Side-chain changes in a minibinder against a bacterial Rieske domain protein

A loop histidine, directly after a cysteine, is the landmark of this site on the target, a bacterial Rieske domain-containing protein. The binder is an 83-residue minibinder with three helices. All structures and outcomes here come from computed predictions, and no affinity has been measured.

Target sequence: MWTRKMIRGMKIPRGEGQIEGGSGMGRVSAGNKLNEGEMRVLDIEGTKVSIAAAGGSLYAFDDACTHMGCSLGEGQLEGTTVTCPCHGSQFDVTSGAVIRGPAQQPVRVRSVQIEGDDLLVES

Starting binder: PPHYTREEIRKLIRTAIEDSENFIREGGFQPKPQKRYIDKLRKMVEELPEEELSEEDRKYFLERLEQLERLINEAVEEKRRAQ

A model of the two together, with the target as the first chain:
Amino acid sequence: MWTRKMIRGMKIPRGEGQIEGGSGMGRVSAGNKLNEGEMRVLDIEGTKVSIAAAGGSLYAFDDACTHMGCSLGEGQLEGTTVTCPCHGSQFDVTSGAVIRGPAQQPVRVRSVQIEGDDLLVES
Amino acid sequence: PPHYTREEIRKLIRTAIEDSENFIREGGFQPKPQKRYIDKLRKMVEELPEEELSEEDRKYFLERLEQLERLINEAVEEKRRAQ
């Protein structure tokens, strides 16, 4: 919402625009393991997506806070609650629901799964 | 067509700066991501065309962002001295 593109009211398509195979999944290298309570910001075909390790599971969600676009993945994760570092909005990473404002809209959650050395993330 | 007026953009930037100051003053201190956020705001303020952000507002907001970054830097230095 806060980025120059979000100020203009739309997301701008990036790169080739279509994924072969028709699944709607982006693929990135998994990198190092995430320990419980850790997050990482990924670039999935031009979109910033956070992944979070919580309760023995891996969750994915749009990195941009719905309040002003600050990076959620650079914030803090306690249990399944992510706290935005800029203004303190809180979201449930399992559902994207707002727990505490100033954000008023949920963050989009995405499916994520580990496949070998890669992550497959809904795009 | 453009999605936001000059006034809407001005309000969004002002609110972003004010909310950041309030959060930091309330004890919400996470300097690395907060400085990255300020850098993104600064780049946006620098790059918006005059049709969307007047030169007067650009100068004003750049000064406000510099003050906000100084607030964070001072808090970082204060925390280092206490260690």

That histidine is target His87. At the start, binder helix 1 lies across it and target His67 and Met68, while helix 2 reaches target Cys70, Pro85 and Cys86. Each variant is made from, and compared with, the best design so far, called the parent.

We begin with p.Phe23Ile in helix 1, where the phenylalanine rests against target Pro85, Cys86, His87 and Gly88. The computed verdict is detrimental, so the parent stays. The variant cannot be placed reliably on the target. Presumably a branched aliphatic side chain covers this loop less well than a flat ring.

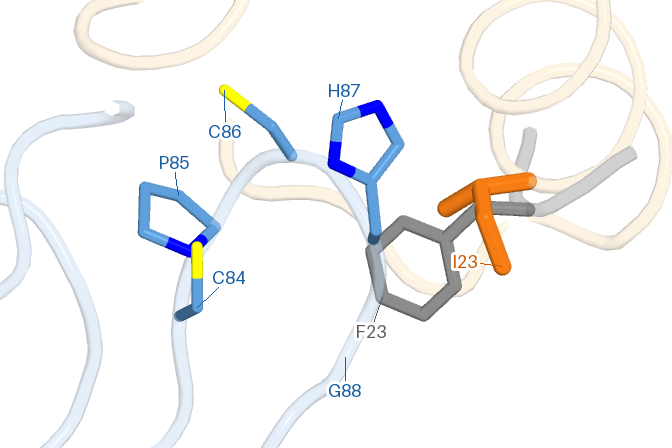
Close-up of p.Phe23Ile laid onto the parent's pose, with the old side chain gray, the new one orange and target Cys84 through Gly88 blue. Here and below, any dashes link polar atoms that lie close in one sampled model; some don't hold up in repeat predictions, and the text doesn't count them.

In p.Ala16Asp, the helix 1 alanine touches target Met68 and hydrogen-bonds through its backbone to target His87. As modeled, the mutation appears to enhance binding, and it is carried forward. Asp16 keeps those contacts and adds a side-chain hydrogen bond to His87, a likely source of the gain, since carboxylates pair well with an imidazole NH. The pose also shifts: binder Phe23 reaches target Thr83, while binder Asp19 and Ser20 lose their bonds to target His67 and His87, respectively.

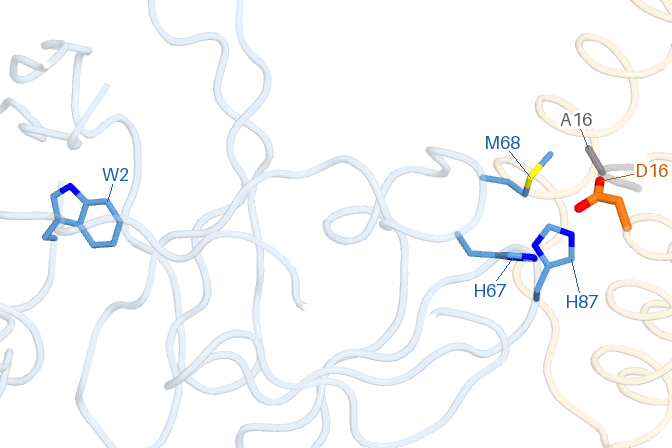
The p.Ala16Asp mutation with target Trp2, His67, Met68 and His87.

Next, p.Ile72Tyr replaces a helix 3 residue that has no lasting contact with the target. Predicted binding moves sharply upward, making this the parent. Tyr72 does not engage the target either. Elsewhere, binder Asp19 regains its bond to target His67 and binder Thr15 meets target Met68, while binder Asp16 loses its backbone bond and packing with His87, and Phe23 leaves target Thr83. The tyrosine may alter how the helices settle together, but the contacts do not directly explain so large a gain.

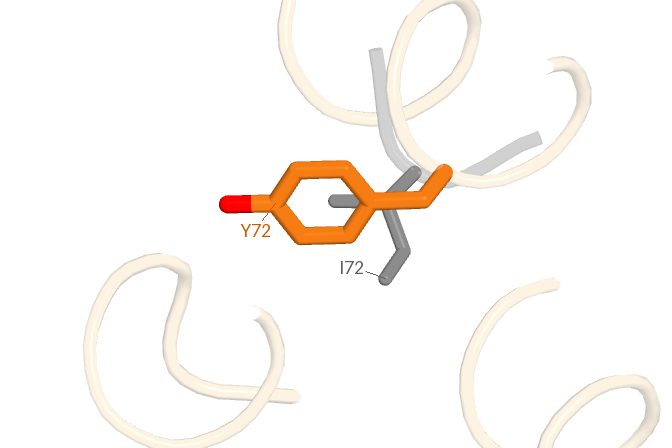
The p.Ile72Tyr mutation, with the old binder laid onto the new pose and no target residue near enough to draw.

With p.Leu12Phe we return to helix 1, where the leucine just grazes target Met68. The mutation makes predicted binding much weaker and is dropped. Phe12 presses against target Met10, Ile12 and Met68, but the pose shifts and binder Gln30 loses target Gln76. The ring probably finds room only by displacing the binder.

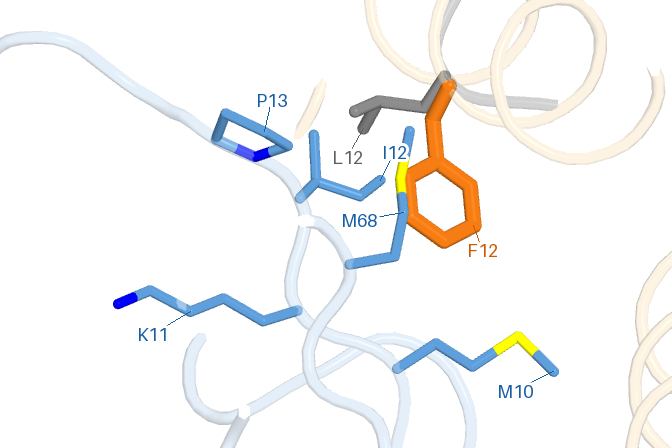
The p.Leu12Phe mutation with target Met10, Ile12 and Met68, the old binder laid onto the new pose.

The p.His3Leu variant alters a residue in the binder's N-terminal loop that has no regular target partner. Binding is expected to stay level with the parent, which is retained. Leu3 brushes target Arg14 and binder Tyr4 picks up target Ile7, apparently too little to matter.

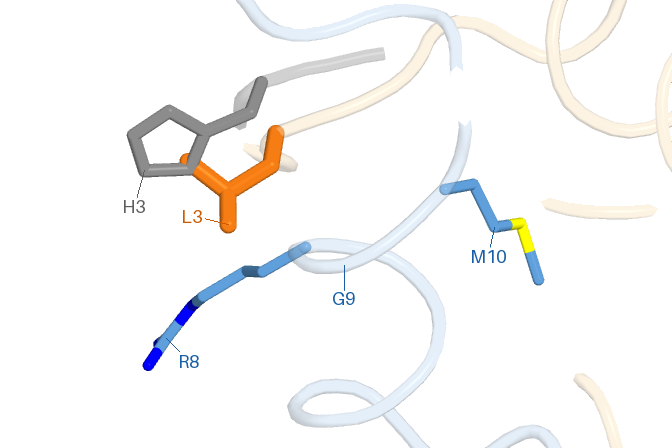
The p.His3Leu mutation with target Arg8, Gly9 and Met10.

In helix 2, p.Glu47Arg reverses the charge of a residue that does not consistently touch the target. The computed verdict is inconsequential, and the parent stands. Arg47 finds no partner either, which likely explains the indifference to charge.

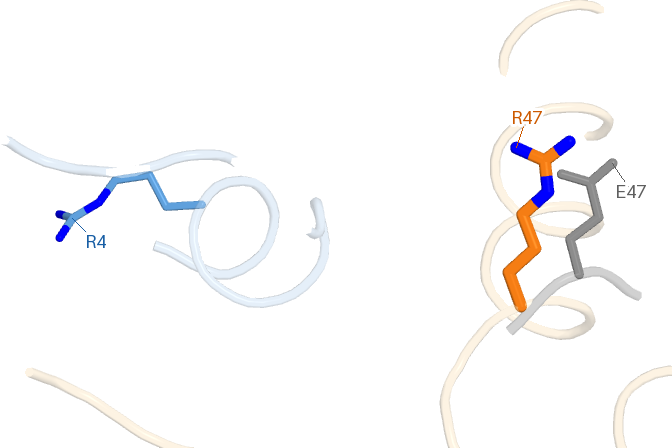
The p.Glu47Arg mutation with target Arg4.

Then p.Asp19Glu lengthens a helix 1 residue that hydrogen-bonds to target His67 and sits against His67, His87 and Pro102. In the model it appears to impair binding severely, so Asp19 stays. Glu19 keeps the hydrogen bond and the other two neighbors but no longer nestles against His67. New contacts from binder Tyr4, Gln30 and Pro33 do not compensate. The extra methylene seems to spoil a close fit even though the charge is unchanged.

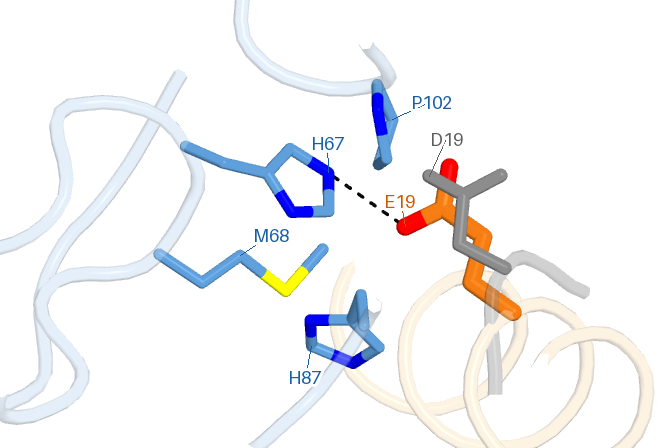
The p.Asp19Glu mutation with target His67, Met68, His87 and Pro102.

The p.Phe23Ser variant replaces the ring that, in this parent, covers target Cys86, His87 and Gly88. The predicted direction is steeply downward, and the parent is kept. No dependable bound arrangement emerges, plausibly because a small polar serine leaves that loop uncovered.

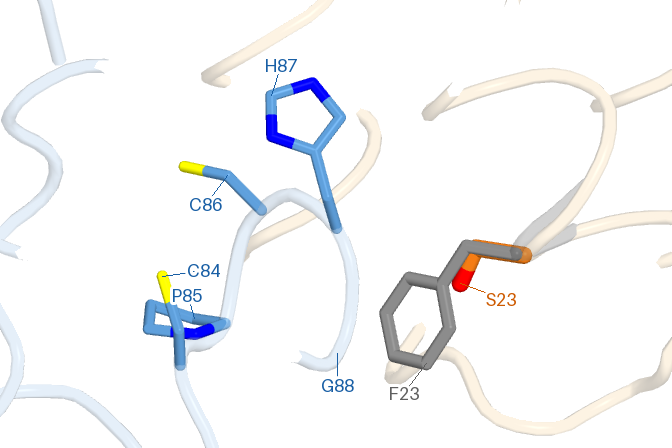
The p.Phe23Ser variant laid onto the parent's pose, with target Cys84 through Gly88.

With p.Leu12Tyr, the leucine lightly touching target Met68 becomes a phenol. This makes modeled binding weaker, so Leu12 remains. Tyr12 contacts Met68 more fully, yet to no benefit. Together with the phenylalanine result, this suggests that aromatic bulk fits poorly here.

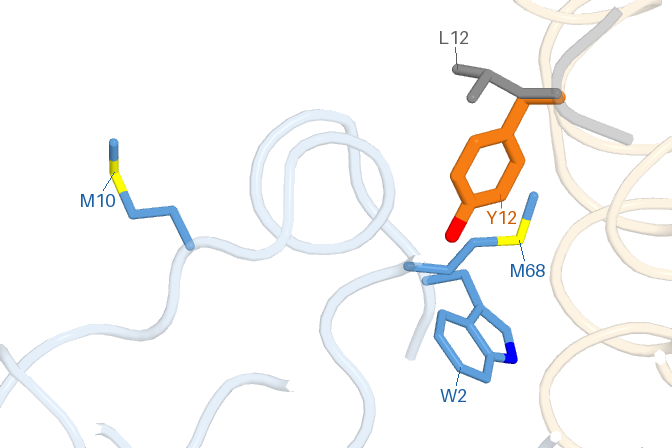
The p.Leu12Tyr mutation with target Trp2, Met10 and Met68.

In the loop after helix 1, p.Gly28Arg replaces a glycine with no stable target contact. Binding is expected to increase, and this variant becomes the parent. Arg28 hydrogen-bonds to the backbone of target Gly88 and lies against Gly88 and Arg100. Binder Leu12 also gains target Trp2, while binder Asp16 loses target Met68. The long side chain's new interactions apparently outweigh any repulsion between the two arginines.

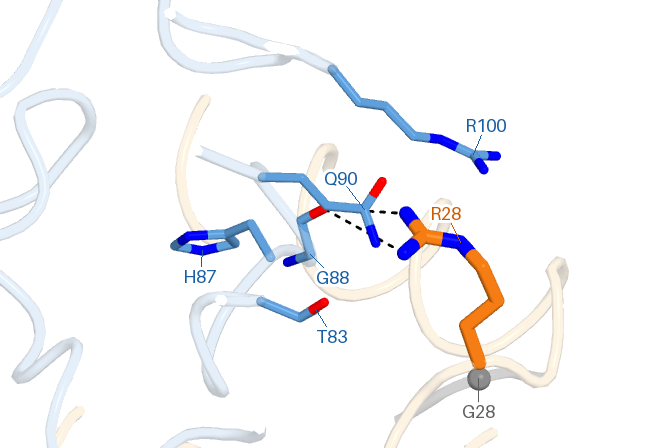
The p.Gly28Arg mutation with target His87, Gly88, Gln90 and Arg100.

Another loop mutation, p.Glu52Arg, changes a glutamate that forms a salt bridge with target Arg8. It is computed to be inconsequential and is not adopted. Arg52 has no lasting target contact, so the bridge probably contributes little, as is common for ion pairs exposed to water.

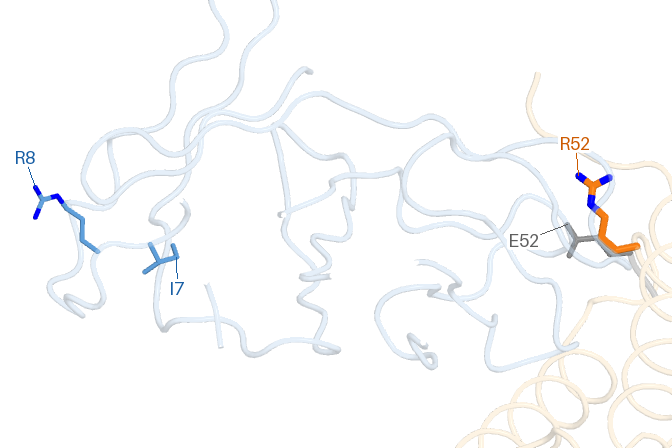
The p.Glu52Arg mutation with target Ile7 and Arg8.

Now p.Asp16Glu extends the helix 1 aspartate, which at this point hydrogen-bonds to target Trp2 and His87. Modeled binding appears greatly impaired, and Asp16 is kept. The variant's placement is too uncertain to read contacts from. A reasonable inference is that the shorter side chain holds its carboxylate between the two rings, whereas glutamate overshoots.

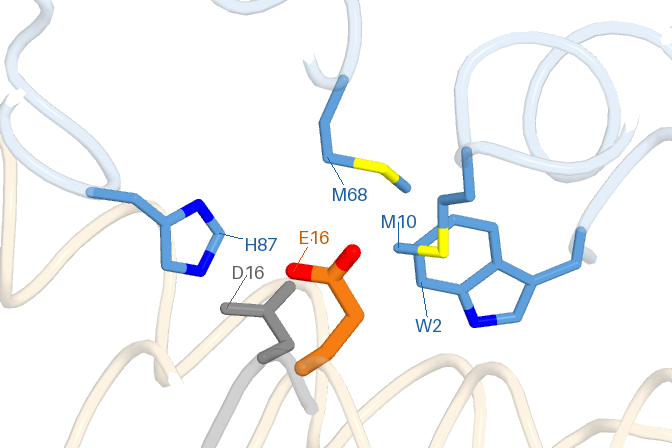
The p.Asp16Glu mutation with target Trp2, Met10, Met68 and His87.

In p.Arg28Met, the outgoing loop arginine bonds to the target Gly88 backbone and leans on target Arg100. Predicted binding goes downward, leaving the parent in place. Met28 makes no persistent contact, and binder Gln30 loses its hydrogen bond to target Gln76. Length alone seems insufficient without a hydrogen-bond donor, even with the like charge removed.

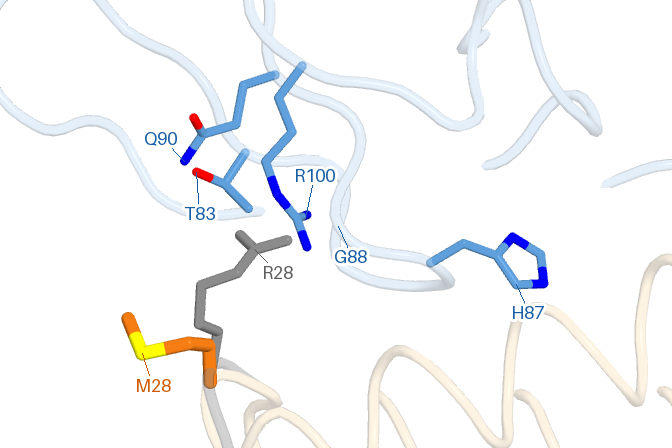
The p.Arg28Met mutation with target His87, Gly88, Gln90 and Arg100.

The p.Phe23Asp variant puts an acid in place of the ring lying over target Cys86, His87 and Gly88. It makes predicted binding far weaker and is set aside. The model cannot settle on a trustworthy complex. Aspartate likely gives up the ring's broad contact while adding a charge that is costly to bury.

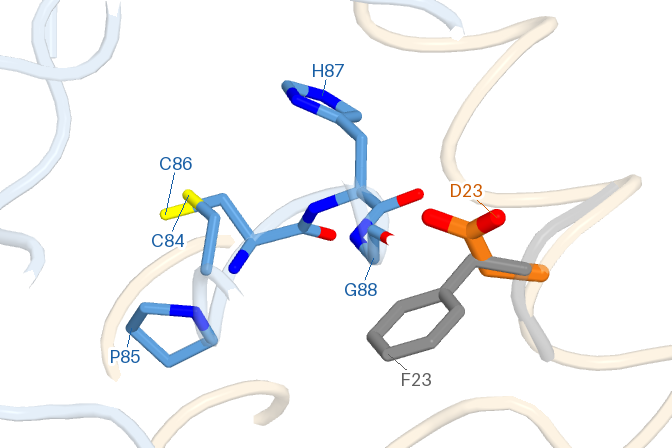
The p.Phe23Asp variant laid onto the parent's pose, with target Cys84 through Gly88.

After helix 2, p.Pro49Ile changes a loop proline that skims target Arg4 and Arg8. Binding is expected to stay about level, so the parent continues. Ile49 only grazes Arg8. Binder Met44 gains target Thr3 and Arg4, and binder Glu47 also reaches Arg4, but Gln30 loses its bond to target Gln76. These changes may simply cancel.

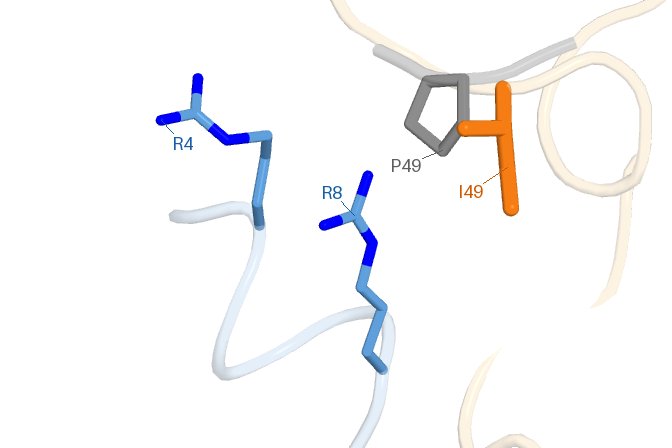
The p.Pro49Ile mutation with target Arg4 and Arg8.

In helix 2, p.Tyr37Leu replaces a ring that spans target Met1, Cys70, Cys86 and His87. The computed verdict is detrimental, and Tyr37 stays. Leu37 reaches only Met1 and Cys86, and the bond from binder Gln30 to target Gln76 disappears. Binder Tyr4 and Leu12 gain contacts with target Ile12, but these apparently cannot replace the tyrosine's reach.

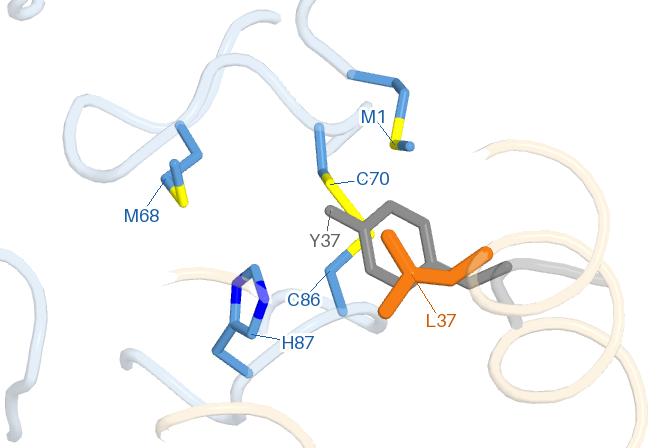
The p.Tyr37Leu mutation with target Met1, Met68, Cys70, Cys86 and His87.

The best design overall is p.Ala16Asp + p.Gly28Arg + p.Ile72Tyr. It is predicted to bind far better than the start, with a confidently modeled interface.

Final binder: PPHYTREEIRKLIRTDIEDSENFIREGRFQPKPQKRYIDKLRKMVEELPEEELSEEDRKYFLERLEQLERLYNEAVEEKRRAQ

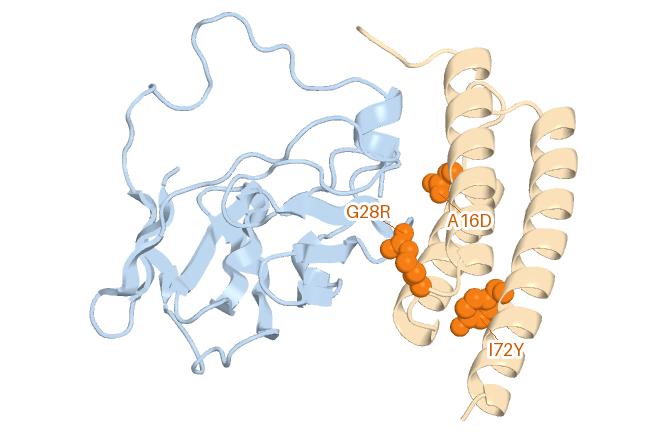
The whole final complex, with the target pale blue, the binder pale orange and the side chains of p.Ala16Asp + p.Gly28Arg + p.Ile72Tyr as orange spheres.

The predictions favor a binder that surrounds target His87 with short acids and aromatic rings. Binder Asp16 hydrogen-bonds to target Trp2 and His87, and binder Asp19 to target His67, while binder Phe23 and Tyr37 both cover target Cys86 and His87. They also favor a long hydrogen-bond donor, arginine, at binder position 28 to reach the target Gly88 backbone, and tyrosine over isoleucine at position 72, apparently for indirect reasons.

The mutations tried at binder positions 3, 47, 49 and 52 make little predicted difference. What the predictions advise against is lengthening either key aspartate to glutamate, putting an aromatic ring at position 12, swapping Arg28 for methionine, or trading the rings at 23 and 37 for smaller side chains.